Q: The target is the phosphatase-like domain of a beta-lactamase hydrolase-like protein from Nostocales: MTDSKKVSDDVSITGQVTPEQLQQAAENGFKSVLNLRSPDETGFLNDEQQRATAAGLEYANVPLKPTEANQELTEVAIKEIENLPKPVLIHCAAGARAGGIALIATAINQNLTYE

The starting design is a 70-residue minibinder: SLKKEILMRQYTVFTKQLIKFLARHLTRKMRKEAGPGASEEERERGLRKIRKELKKIYRAFQKTWREMIN

What does the site look like?

A: The binder's two helices lie against a largely nonpolar helical surface of the target that includes G100, L103, I104, A107 and I108. Around it are the target's L64 to A69 loop, the helix bearing Q71 to I78, and the tail with Y114. All structures and outcomes here are computed predictions, not laboratory measurements.

Q: Taking that design as the baseline, what does I57T do?

A: I57, on the binder's second helix, rests against target A107. With threonine, computed binding goes up, and this mutant becomes the baseline. T57 only grazes target I104 and A107, while binder L22 gains contact with A107. The smaller side chain may let the helices settle differently.

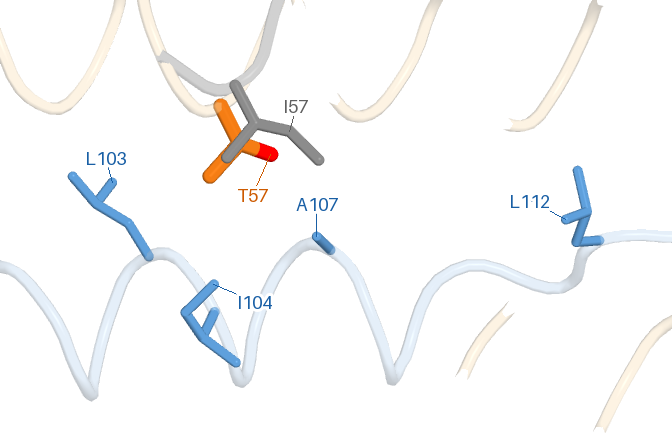
I57T near target I104 and A107, with the old side chain in gray, the new one in orange and target residues in blue. In every panel, a dashed line is a polar contact in that particular model; a bond that most other predictions lack is treated as absent in the text.

Q: What about Q17S/P36E?

A: Q17, on the first helix, touches target E68 and A69 and hydrogen-bonds to the A69 backbone. P36, in the binder's loop, has no steady contact. Computed binding is about the same, so the baseline stays. S17 keeps the hydrogen bond and E36 stays clear of the target, which suggests that a shorter polar side chain suffices at 17.

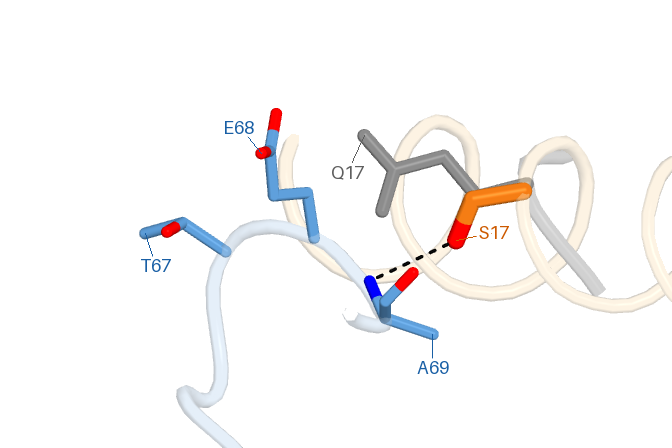
Q17S beside target T67, E68 and A69.

Q: And E42Q/F61I?

A: Both are on the second helix. E42 touches target Y114 and makes a backbone hydrogen bond to it, while F61 covers target G100, L103 and I104. Computed binding goes up sharply, and both substitutions are carried forward. Q42 still touches Y114 but loses the bond, I61 keeps the same partners, and binder W65 regains a contact with target A96. Isoleucine may fit this surface better than a bulky ring, though this pair alone cannot assign the credit.

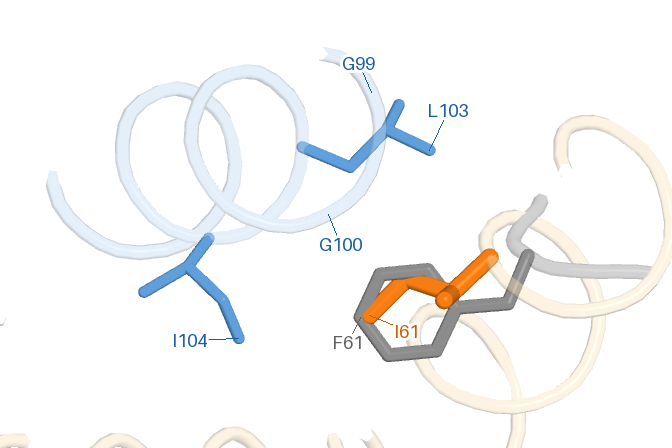
F61I against target G100, L103 and I104.

Q: How does K49Y/T64R fare?

A: On the second helix, K49 hydrogen-bonds to the backbone of target T113, and T64 lightly brushes target I13, G99 and L103. This mutant sends computed binding far down. Y49 loses the bond and hardly reaches target Q110, while R64 leans on I13. Binder F14 and Q17 also lose contacts around target A69, so the larger side chains may be nudging the whole binder out of place.

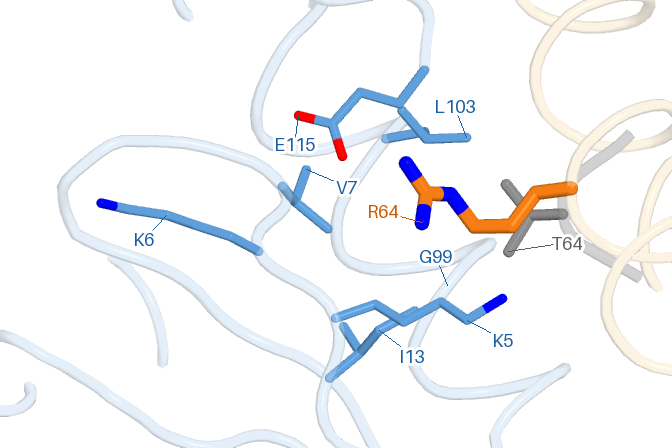
T64R among target K5, I13, G99 and L103.

Q: What happens with F21A/R24H?

A: On the first helix, F21 nestles among target Q71, T74, E75, I78 and I104, and R24 hydrogen-bonds to Q71. Computed binding goes down steeply. A21 only skims Q71, T74 and E75, and H24 has no steady contact. Losing a ring that spans two target helices is a likely cause, but the lost hydrogen bond may contribute.

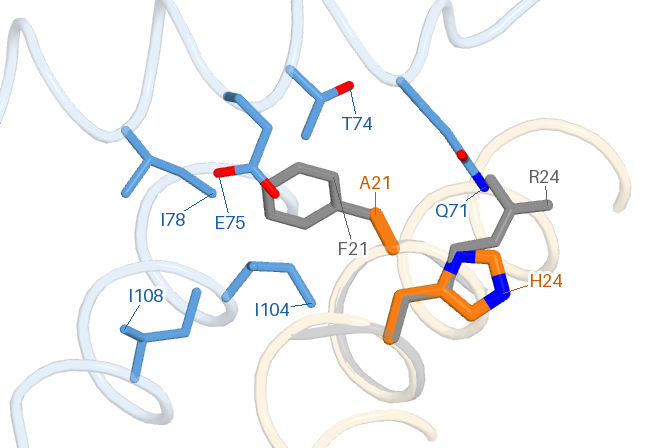
F21A/R24H facing target Q71, T74, E75, I78 and I104.

Q: And L18K/L22K, on the same helix?

A: L18 lies against target A69, G100 and I104, and L22 against I104 and A107. Here computed binding goes down a long way. The binder shifts, with K18 forming a salt bridge to target E75 and K22 a hydrogen bond to the backbone of target I108. Burying charges on a nonpolar surface is costly, so the shift probably lets the lysines find polar partners at the expense of the original fit.

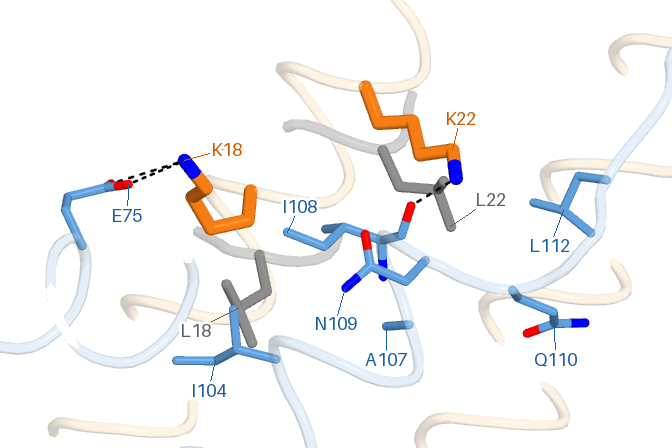
L18K/L22K near target E75, I104 and I108, with the old binder laid onto the new pose.

Q: What does Q42E/R43K do?

A: Both original residues, early in the second helix, touch target Y114. There is little change in computed binding, and the baseline stands. Neither E42 nor K43 holds a steady contact, but binder R45 now touches target E115 and hydrogen-bonds to its backbone, which may compensate.

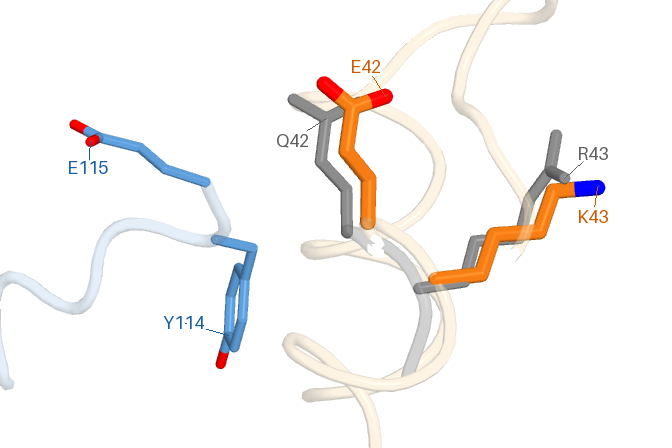
Q42E/R43K beside target Y114 and E115.

Q: How about F14N/K20E?

A: On the first helix, F14 sits against target P66, E68, A69 and R97, while K20 just reaches target Q71. Computed binding goes down heavily. The binder can no longer be placed with confidence, so no new contacts can be described. Losing the ring seems the likelier cause, given how little K20 touches, but the two effects are not separated.

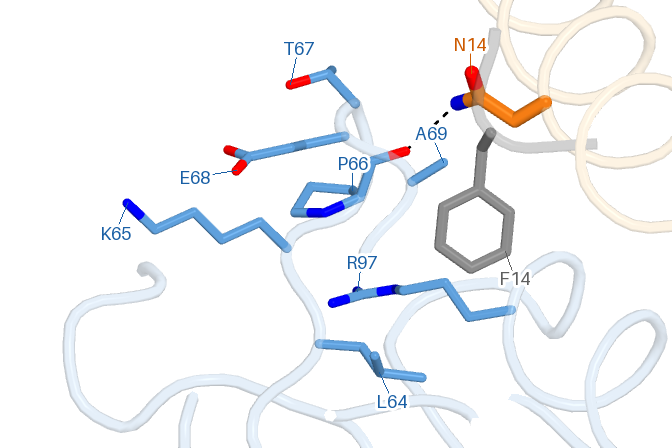
F14N by target P66, E68, A69 and R97.

Q: And F14W/K49R?

A: F14 has those same loop and R97 contacts, and K49 bonds to the backbone of target T113. With this pair, computed binding goes down. Yet W14 reaches further, to target L64, T67 and I101, and hydrogen-bonds to the loop backbone. R49 keeps the T113 bond and adds one to the backbone of target E115. The contacts don't explain the decline.

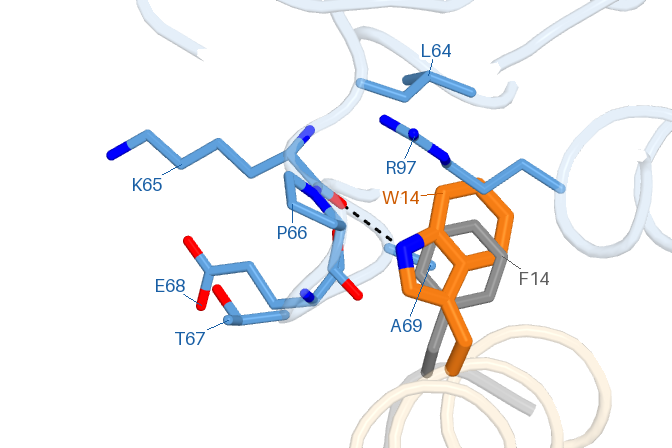
F14W against the target's L64 to A69 loop and R97.

Q: What comes of E53F/I61M?

A: On the second helix, E53 touches target A107, and I61 covers target G100, L103 and I104. The mutant brings computed binding down. F53 extends to target Q110 and L112, and M61 keeps isoleucine's partners, but binder F14 loses target P66 and binder A60 loses L103. Either the added bulk or the more flexible methionine could be changing how the helices sit.

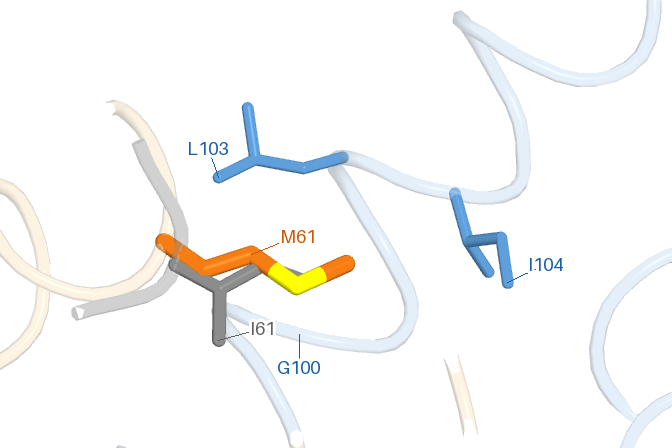
I61M over target G100, L103 and I104.

Q: What about G46N/M68Y?

A: G46, on the second helix, scarcely meets target Y114, and M68, near that helix's end, touches target T14. Computed binding holds roughly level, so neither substitution is kept. N46 rests on Y114 and bonds to the backbone of target E115, while Y68 spreads over target K5, I13 and A94 to A96. Binder L26 loses target L112, so gains at the edges may be offset elsewhere.

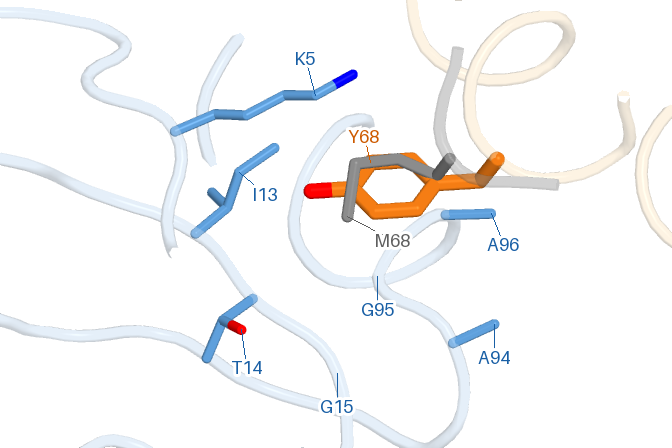
M68Y among target K5, I13, T14 and A94 to A96.

Q: And M30L/R43K?

A: M30, on the first helix, and R43, on the second, both touch target Y114. Computed binding is essentially unchanged, and the baseline stays. L30 keeps that contact and adds a backbone hydrogen bond, while K43 has no steady partner. The target's tail seems to tolerate several arrangements.

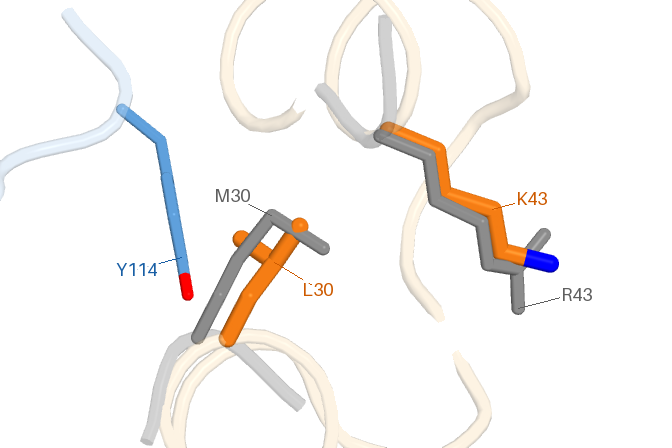
M30L/R43K around target Y114.

Q: What does F21A do by itself?

A: It removes the ring lying among target Q71, T74, E75, I78 and I104. Computed binding goes down sharply. A21 touches only T74, and binder F14 and Q17 lose contacts at target A69. A new salt bridge from binder R24 to E75 does not make up for it. This isolates position 21, whose ring probably both fills the space between target helices and steadies the binder's first helix.

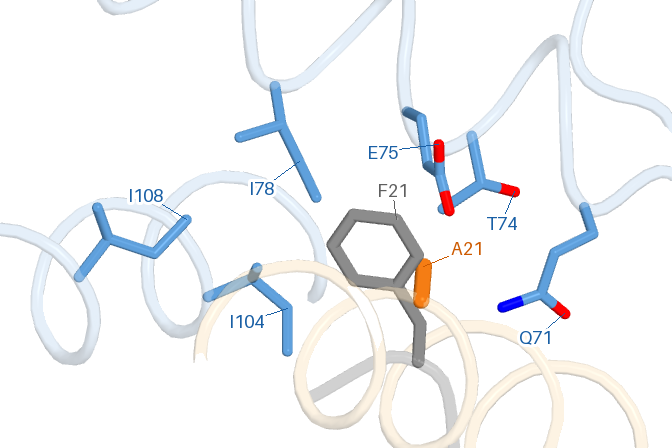
F21A amid target Q71, T74, E75, I78 and I104.

Q: How does F14D/F21N turn out?

A: F14 lies on the target's loop and R97, and F21 between the target helices bearing I78 and I104. Computed binding goes far down, and the prediction gives no reliable placement for the binder. Small polar side chains presumably cannot replace the rings' broad packing, and target E68 might also repel the aspartate.

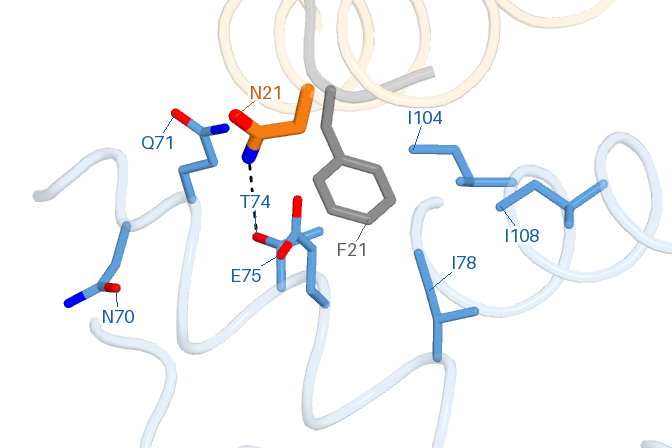
F21N near target Q71, T74, E75, I78 and I104.

Q: What about Y11F/W65N?

A: Y11, on the first helix, and W65, on the second, both touch target A96. Computed binding goes up, making this mutant the baseline. F11 keeps the contact, N65 only brushes A96, and binder L22 gains target I108, though a few contacts elsewhere disappear. Less bulk around A96 may help the binder settle, but neither substitution can be credited alone.

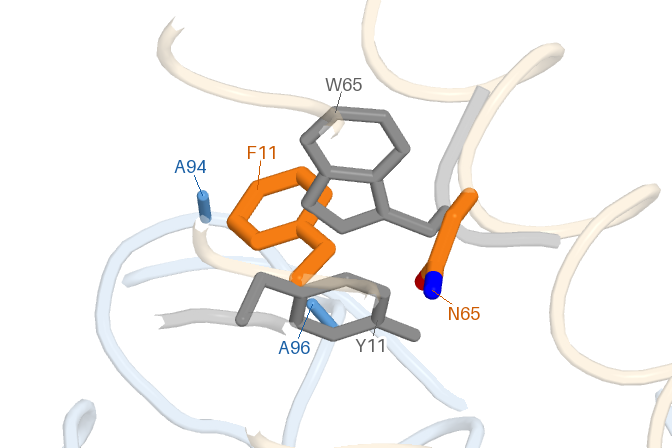
Y11F/W65N beside target A94 and A96.

Q: And E67D?

A: E67, near the end of the second helix, forms a salt bridge with target K5. Computed binding hardly moves, so glutamate stays. D67 makes the same bridge, suggesting that either length of acidic side chain serves.

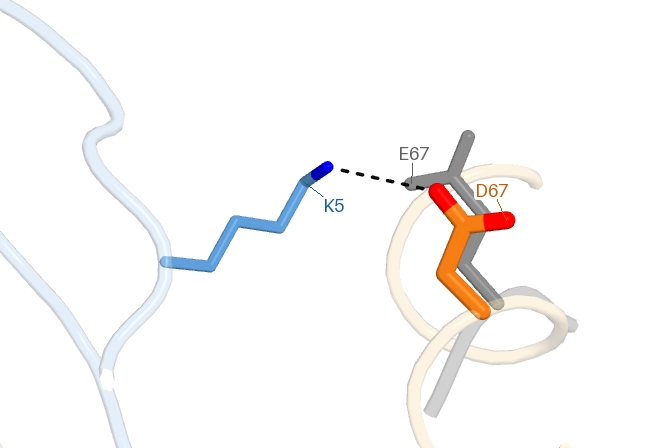
E67D next to target K5.

Q: What does Q42E do alone?

A: In this baseline, Q42 makes only glancing contact with target Y114. Computed binding stays about where it is, and glutamine is retained. E42 rests more fully on Y114, to no clear effect. That points to F61I as the likely source of the gain in E42Q/F61I, although the surrounding sequence now differs.

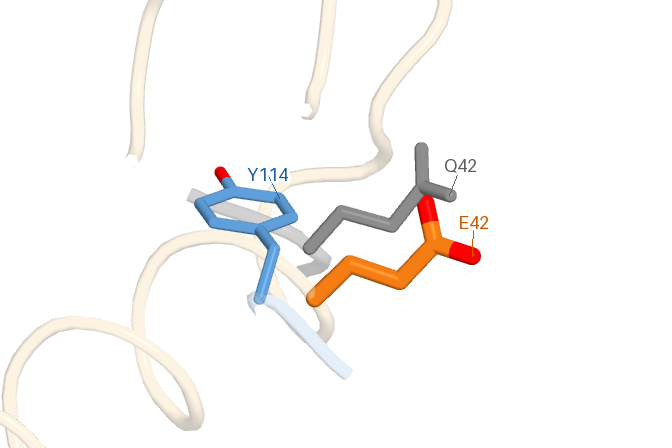
Q42E next to target Y114.

Q: Which design is best overall?

A: The one carrying Y11F/E42Q/I57T/F61I/W65N. Its computed binding is far above the starting design's, and its interface is predicted with confidence. Its sequence is: SLKKEILMRQFTVFTKQLIKFLARHLTRKMRKEAGPGASEEQRERGLRKIRKELKKTYRAIQKTNREMIN

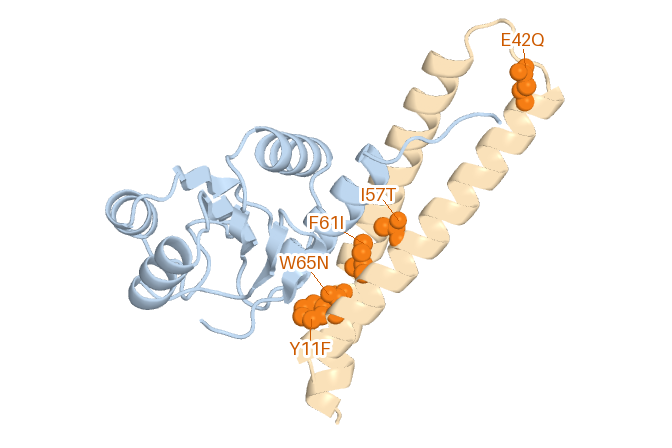
The final complex, with the target in pale blue, the binder in pale orange and the side chains that differ from the start as orange spheres.

Q: So what does this target want from a binder?

A: The predictions favor a hydrophobic face on the binder's first helix: F14 against the target's loop and R97, L18 and L22 on the target helix from G100 to I108, and F21 reaching target I78 and I104. The evidence is clearest for F21, since the others change only in pairs. On the second helix they favor compact, branched side chains, T57 and I61, over the target's G100 to I104 patch. The binder pair F11 and N65 is preferred near target A96.

They disfavor alanine at 21 and lysines at 18 and 22. Mutants that put small polar residues at 14 or 21 also fare badly, and the pairs that add bulk at 14, 49, 53 or 64 lower computed binding, even where contacts are added. Binder positions 17, 30, 36, 42, 43, 46, 67 and 68 tolerate the substitutions tried, so the predictions favor a snug central fit over extra contacts at the rim.